# Redesigning a minibinder against a J domain-containing protein

The target is a J domain-containing protein from Eubacteriales.

Target sequence: MEKNKEKYDLDSYFVSEAHKLIFALLFTDKKIRMELLGIEEELYLDEEKAKEWHHRIAKIIHPDTCTIEGCEKAIMKLNELYSGMVKADE

Starting minibinder sequence: MSIDKEFVELIVSFVKFSIDSGYSEEELRKILYEYFKDFEGNLERIAELAEEALKTGDFEKFYEELLQ

Structure prediction before any mutation:
């Protein structure tokens, strides 16, 4: 059939995936932010996984492709979180 | 009218974040309308309840109205 799993959880309530990611970066914290952004323990233990995670989200919310207000602040927050993952791996 | 518990908890978390951040009711409403779909008018009701919770710090009505 299709690989698409119906996510009742949170995805369907947001206008788009970019909106979800930006909302999580700017207006949430703690466990719910980790859930929305797909942050799991392995990102702190595996730099290559953290890099892939960062790339995936950055592509979606980059100001070149994203016209949502707050994209620039969201990117800065994303880079902050990524930096924390890489430093923890050291 | 049927809204997932996870979504209700998300909005509660956002209102708590907004209280800690010092957002006004107007800012709260603007963000809600920008990021979430209007599912058959539910968004306006959510915004009203969220604004009340922002003012009072009390989420009981929010849970009662949306989760039943």
């Amino acid at each position: 059939m299709e690989k698409n799993k119906e996510k009742y959880d949170l995805d369907s309530y947001f206008v788009s995936e970019a909106h979800k990611l930006i909302f999580a970066l700017l207006f949430t914290d703690k466990k719910i932010r980790m859930e929305l952004l797909g942050i799991e323990e392995e990102l702190y233990l595996d730099e290559e996984k953290a890099k892939e995670w960062h790339h995936r989200i950055a592509k979606i919310i980059h100001p070149d492709t994203c016209t949502i207000e707050g994209c620039e602040k969201a990117i800065m927050k994303l880079n902050e979180l990524y930096s924390g993952m890489v430093k923890a791996d050291e | 009218m049927s809204i997932d518990k996870e979504f209700v908890e998300l909005i509660v978390s956002f209102v708590k974040f907004s209280i800690d951040s010092g957002y006004s009711e107007e800012e709260l409403r603007k963000i809600l309308y920008e990021y979430f779909k209007d599912f058959e008018g539910n968004l306006e009701r959510i915004a009203e309840l969220a604004e009340e919770a922002l003012k009072t710090g009390d989420f009981e009505k929010f849970y009662e109205e949306l989760l039943q």

Both the structures and the outcomes below are computed; no binding has been measured.

## L10V + F39L

L10 sits on the binder's first helix, against the target's F14, F23 and I32. F39, in the loop near the binder's C-terminus, has no lasting target contact. This design scores above the start, so V10 and L39 are carried forward. The shorter V10 now touches the target's L10, while L39 reaches Y8 and Y13. Nearby, the binder's E40 gains an H-bond to Y8, and K37 loses its H-bond to the backbone of S12. The new loop contacts may explain the gain, though the two mutations are not separated.

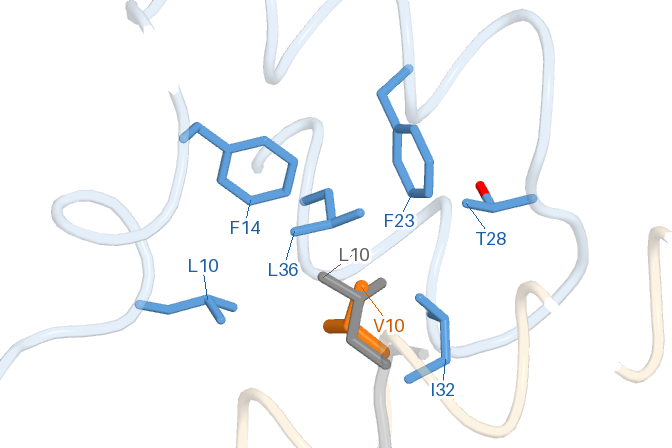
L10V, with the old side chain in gray, the new one in orange and target residues L10, F14, F23, T28, I32 and L36 in blue. In every panel, a dashed line is a polar contact in that particular model; the discussion ignores those that don't recur across predictions.

## D4P + E40L

D4, in the loop before helix 1, contacts the target's Y13 and H-bonds to it through both backbone and side chain. E40, in the C-terminal loop, H-bonds to Y8 and lies against it. The modelled interaction gets weaker, and the best design so far stays as it was. P4 touches Y8 and Y13 without either H-bond, and L40 has no lasting contact. Neither new side chain can form an H-bond, a plausible reason for the drop.

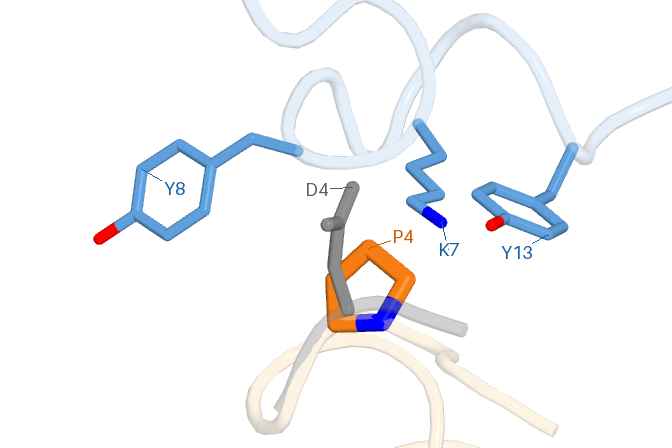
D4P beside target residues K7, Y8 and Y13.

## F7W + K30R + E34Q

F7, on helix 1, rests on the target's L10 and Y13. On helix 2, K30 forms a salt bridge with E69, while E34 places a second negative charge near that same residue. The calculation disfavors this design, and none of its mutations is kept. W7 holds both of F7's contacts, but R30 loses the salt bridge and Q34 only grazes its neighbors. D4 also loses its side-chain H-bond to Y13. Arginine keeps lysine's charge, so the lost polar contacts, rather than a change of charge at position 30, may be what costs here.

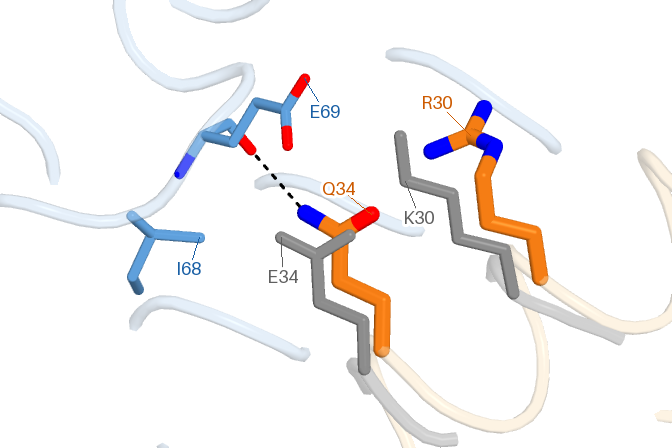
E34Q and K30R beside target residues I68 and E69.

## F17M + E34S

F17, on helix 1, lies against the target's L26, F27 and T28. E34, on helix 2, sits near E69, which carries the same charge. The score is essentially unchanged, and the best design so far is retained. M17 keeps F27 and T28, gives up L26 and touches D29; S34 only brushes V15 and H19. Methionine is also large and nonpolar, which may be why the swap is predicted to be harmless in this pairing.

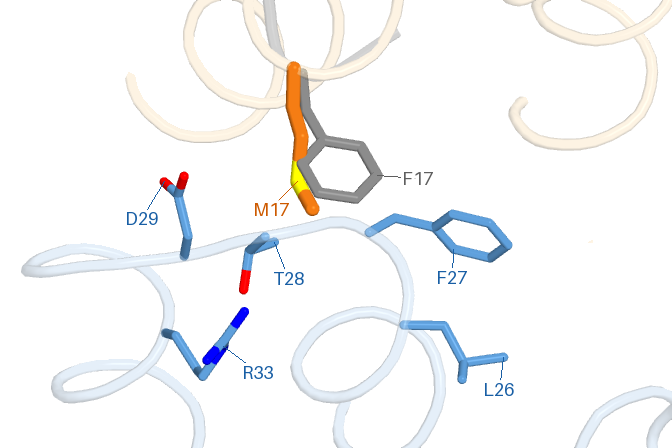
F17M beside target residues L26, F27, T28, D29 and R33.

## F14I + F17I + F36L

Three phenylalanines change together. F14, on helix 1, touches the target's F23 and F27; F17, one turn along, touches L26, F27 and T28; F36, in the loop after helix 2, touches F14 and F23. This design scores far below the best so far and is dropped. I14 keeps both contacts, I17 loses L26, and L36 loses F23. The replacements are still nonpolar, so the likely cost is the loss of aromatic bulk, but the trial cannot say at which position.

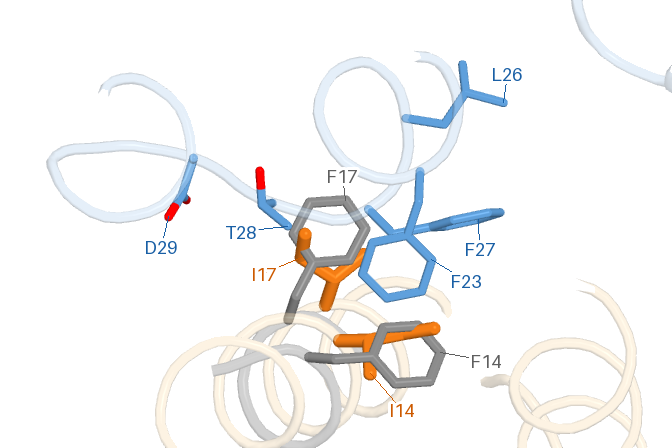
F17I and F14I beside target residues F23, L26, F27, T28 and D29.

## F17N + Y35F + K37G

F17 again starts against L26, F27 and T28. Y35, on helix 2, lies among H19, I22, F23, F27 and I68, and its backbone H-bonds to the backbone of V15. K37, in the following loop, makes a similar backbone pairing with Y13 and touches Y13, F14 and V15. The prediction is weaker binding, and nothing is carried forward. N17 keeps only F27. F35 retains every listed contact of Y35, while G37 keeps its backbone pairing and loses the side-chain contacts. Glycine has no side chain to cover the target, which may contribute. E40 also loses its contacts with Y8.

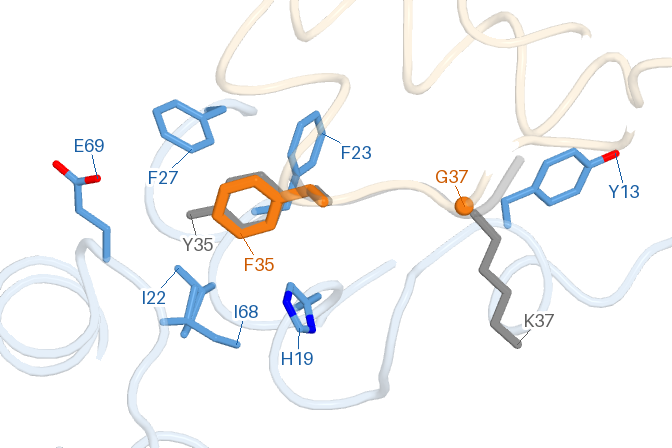
Y35F and K37G beside target residues Y13, H19, I22, F23, F27, I68 and E69.

## F17V + E40I

Here F17, against L26, F27 and T28, changes along with E40, which H-bonds to Y8 and lies against it. The result scores below the best design so far, which is kept. V17 touches F27, T28 and D29 but not L26. I40 still touches Y8, though its nonpolar side chain cannot form the H-bond. D4 loses its side-chain H-bond to Y13 as well. Less bulk at one site and less polarity at the other are both possible causes.

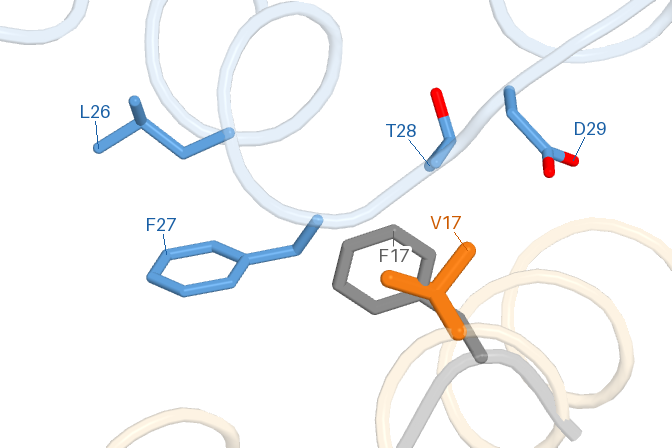
F17V beside target residues L26, F27, T28 and D29.

## Y23A + Y35W + L39Y

Y23, in the loop between the helices, touches the target's F27. Y35 fills its place among H19, I22, F23, F27 and I68, and L39 lies against Y8 and Y13. The modelled interaction weakens, and all three mutations are discarded. W35 keeps every listed contact, whereas A23 and Y39 have no lasting ones. D4 and E40 also lose side-chain H-bonds, to Y13 and Y8 respectively. Lost contact at the two loop positions is the more visible problem, since tryptophan preserves the aromatic contacts at position 35.

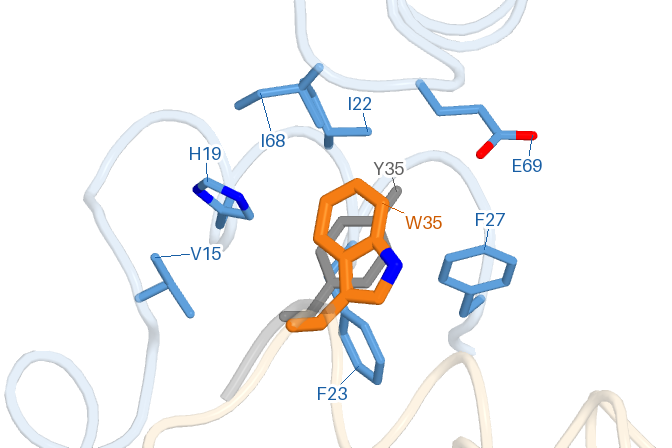
Y35W beside target residues V15, H19, I22, F23, F27, I68 and E69.

## D4E + E6D + K37L

D4 H-bonds to Y13 through backbone and side chain, E6 on helix 1 grazes the target's L10, and K37 pairs with Y13 through its backbone while touching Y13, F14 and V15. The calculation puts this design far below the best so far. It finds no reliable placement for the binder, so there are no new contacts to interpret. D4E and E6D preserve charge, while K37L removes one; that makes K37L the largest chemical change, but not a proven cause.

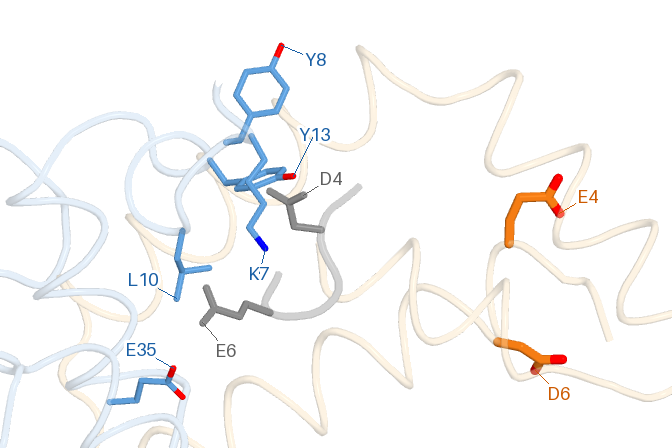
D4E and E6D, with the variant laid onto the earlier design's pose, beside target residues K7, Y8, L10, Y13 and E35.

## F7A + F36N

F7 rests on the target's L10 and Y13 from helix 1; F36 rests on F14 and F23 from the loop after helix 2. The predicted loss is large, and the best design so far stands. Again the model cannot place the binder with confidence. Alanine removes most of a nonpolar side chain and asparagine puts a polar one beside aromatic residues, so both changes plausibly weaken nonpolar packing. Their separate effects remain unknown.

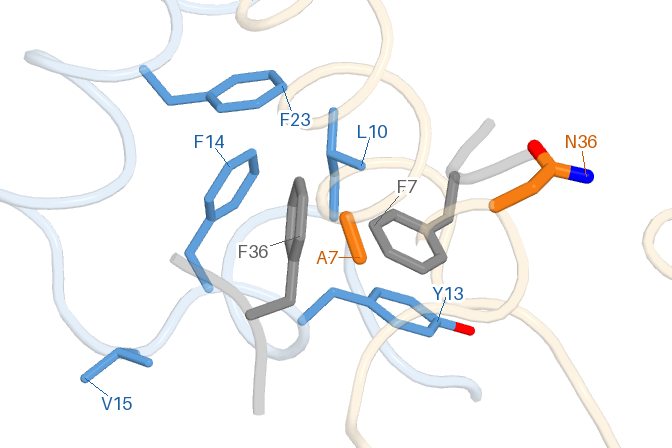
F36N and F7A, with the variant laid onto the earlier design's pose, beside target residues L10, Y13, F14, V15 and F23.

## F17Y + I31Y

F17 contacts L26, F27 and T28, and I31, on helix 2, contacts F23 and F27. The score barely moves, and the best design so far is unchanged. Y17 stays on F27 and its side chain H-bonds to the backbone of L26, while Y31 keeps F27 but not F23. Tyrosine retains an aromatic ring at position 17 and adds a polar group, so the new H-bond may offset some lost packing.

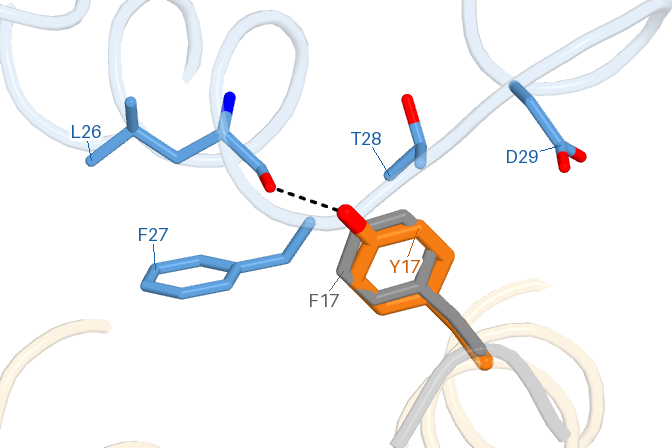
F17Y beside target residues L26, F27, T28 and D29.

## F14V + F17N

F14 touches F23 and F27; F17 touches L26, F27 and T28. This design comes out about level with the best so far, and neither mutation is carried forward. V14 keeps only F23 and N17 only F27. D4 loses its side-chain H-bond to Y13, and the binder's D20 comes near the target's D29, which has the same charge. The contacts do not explain why so many losses cost so little. They do suggest that F17N alone need not account for the weaker score seen when it was joined with Y35F and K37G.

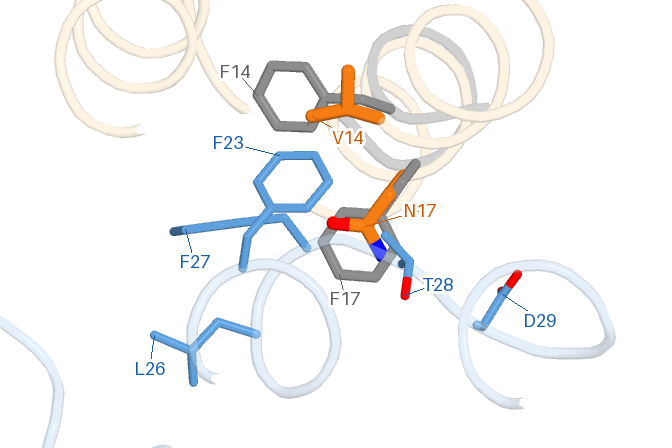
F17N and F14V beside target residues F23, L26, F27, T28 and D29.

## D4E + F36M

D4 makes its backbone and side-chain H-bonds to Y13, and F36 sits against F14 and F23. The design is strongly disfavored by the calculation, and the best so far is kept. No dependable pose emerges. D4E keeps the negative charge but lengthens the side chain; F36M stays nonpolar but gives up the aromatic ring. Either change could matter, and the missing pose prevents a finer reading.

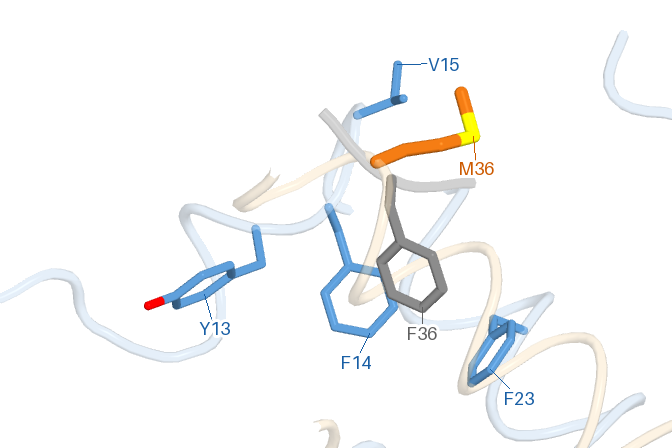
F36M, with the variant laid onto the earlier design's pose, beside target residues Y13, F14, V15 and F23.

## E9L + F36M + K37I

E9, on helix 1, only grazes the target's I32. F36 touches F14 and F23, and its neighbor K37 pairs with the backbone of Y13 and covers Y13, F14 and V15. Predicted binding falls sharply, so all three mutations are dropped. The model once more fails to settle on a placement. The loop loses an aromatic ring and a positive charge together, a plausible source of trouble, though E9L cannot be excluded.

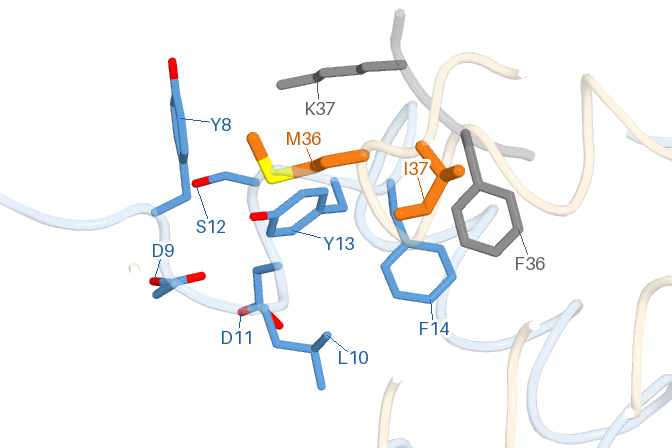
K37I and F36M, with the variant laid onto the earlier design's pose, beside target residues Y8, D9, L10, D11, S12, Y13 and F14.

## F14I + E40K

F14 contacts F23 and F27, and E40 H-bonds to Y8 and lies against it. This pairing is predicted to be harmful, and the best design so far remains in place. I14 keeps both phenylalanine contacts, but K40 has no lasting contact. Elsewhere, F17 loses L26 and T28, and S13 loses I32. Reversing the charge at position 40 may disfavor the loop contact, since the target's K7 is positive and close to Y8 in sequence.

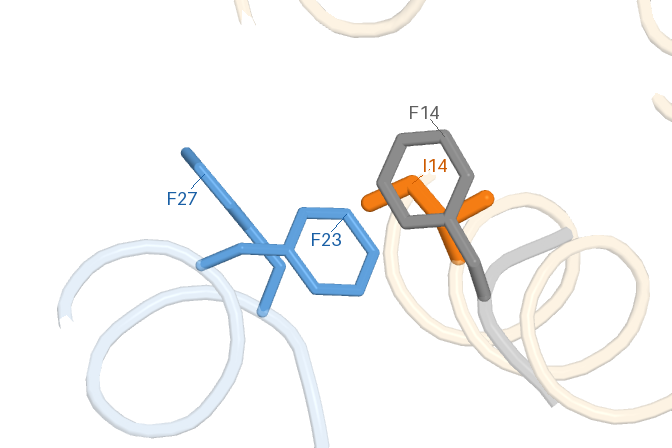
F14I beside target residues F23 and F27.

## I3W + Y23V + F36I

I3, near the binder's N-terminus, touches Y13; Y23 touches F27; F36 touches F14 and F23. The score drops below that of the best design so far, and none of the changes is kept. W3 still reaches Y13, V23 has no lasting contact, and I36 keeps F14 but loses F23. Two aromatic side chains have become smaller aliphatic ones, and each has lost contact with a target phenylalanine, a likely part of the cost.

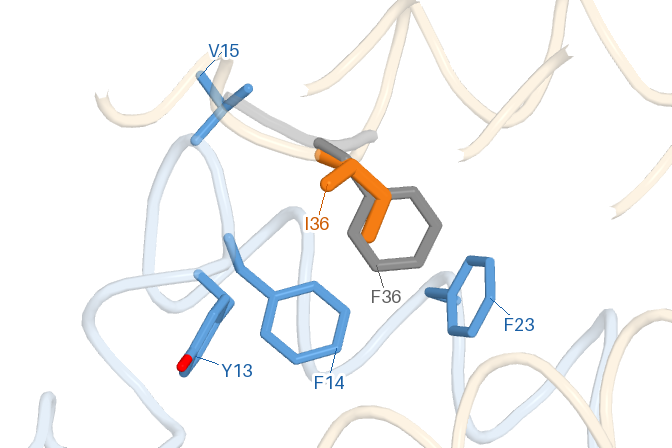
F36I beside target residues Y13, F14, V15 and F23.

## V10D + E40F

V10, carried forward on helix 1, touches the target's L10. E40 holds Y8 by an H-bond and direct contact. The modelled interaction becomes far weaker, and V10 and E40 stay. The whole pose shifts: D10 lies near the target's E35, F40 finds no lasting contact, Y35 loses I68 and L39 loses Y8. A negative charge placed near another one, in a largely nonpolar area, is a likely contributor.

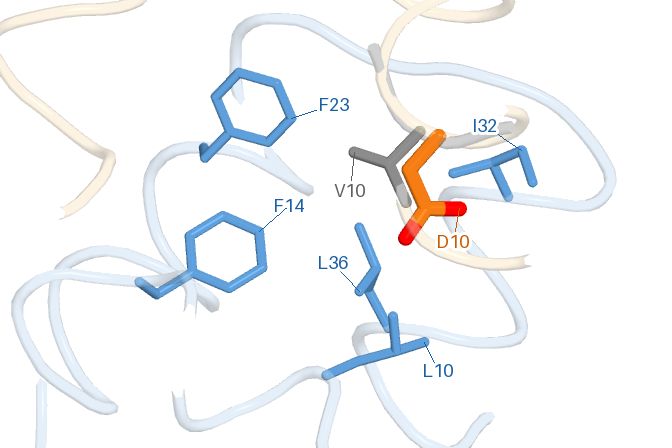
V10D beside target residues L10, F14, F23, I32 and L36.

## D4S + S13N + K37R

D4 H-bonds to Y13 through backbone and side chain. S13, on helix 1, touches I32. K37 pairs with the backbone of Y13 and touches Y13, F14 and V15. The calculation favors this design over the best so far, so S4, N13 and R37 are carried forward. S4 keeps the backbone H-bond and touches E6 and Y13; N13 keeps I32 and adds an H-bond to D29; R37 preserves all of K37's listed contacts. The added polar contact at N13 may help, but the three mutations share the credit.

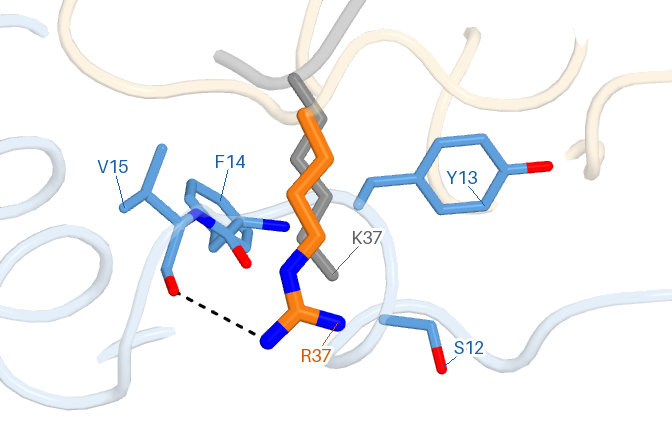
K37R beside target residues S12, Y13, F14 and V15.

## I3Y + F36M + R37Q

I3 touches Y13. F36 now touches Y13, F14 and F23, and R37 pairs with the backbone of Y13 while covering Y13, F14 and V15. This design scores below the best so far, which is left unchanged. Y3 and Q37 keep their predecessors' contacts, but M36 loses Y13. The binder's E6 also loses the target's L10. Loss of the ring at 36 and of the positive charge at 37 are both possible reasons.

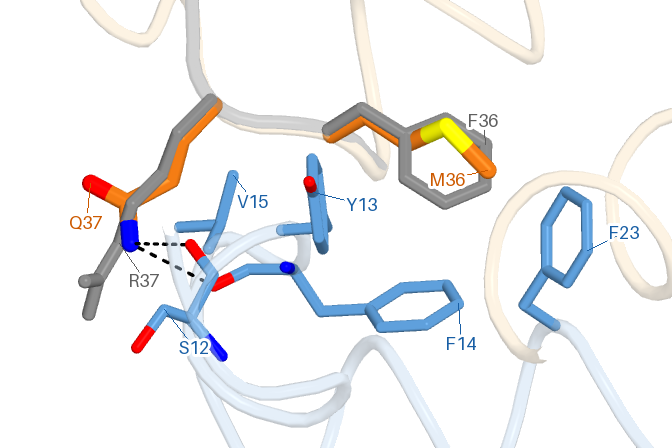
R37Q and F36M beside target residues S12, Y13, F14, V15 and F23.

## The overall best design

The best design overall combines L10V + F39L + D4S + S13N + K37R, and is predicted to bind better than the start.

Final binder sequence: MSISKEFVEVIVNFVKFSIDSGYSEEELRKILYEYFRDLEGNLERIAELAEEALKTGDFEKFYEELLQ

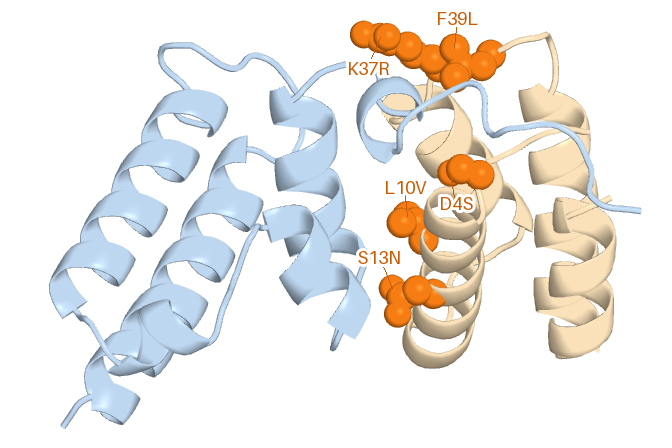
The whole final complex, with the target in pale blue, the binder in pale orange and the side chains that differ from the start as orange spheres.

## What this target wants from a binder

The predictions favor a largely nonpolar, aromatic-rich face against the target's Y13, F14, F23 and F27, edged with well-placed polar contacts. Every trial combined mutations, so these lessons describe patterns rather than isolated effects.

Position 36 gives the most consistent pattern: phenylalanine is favored, and every design replacing it with leucine, isoleucine, methionine or asparagine scores lower. At position 7, keep a large aromatic; the alanine design fares much worse than the tryptophan one, though both fall short. Y35 is also worth keeping, although phenylalanine and tryptophan preserve its contacts and their losses may come from their partners. Y23 is a sensible choice for reaching F27, since alanine and valine both lose that contact.

Position 17 is more forgiving. Methionine, tyrosine and asparagine each appear in a design that holds level, while the isoleucine and valine designs score lower. Position 14 is unsettled: valine appears in a level design, isoleucine only in weaker ones. At position 10, a small nonpolar valine suits the site, and aspartate is best avoided.

In the loops, position 37 favors a positive side chain: arginine belongs to the best design, and the designs with glycine, glutamine, leucine or isoleucine all score lower. E40 is worth keeping for its polar contact with Y8 and, in the final model, a salt bridge with K7. Serine is favored at position 4, with proline and glutamate best avoided, and leucine at 39 is a better bet than tyrosine. On helix 1, N13 offers a useful H-bond to D29. Above all, the predictions favor keeping the aromatic core and tuning the polar edge around it.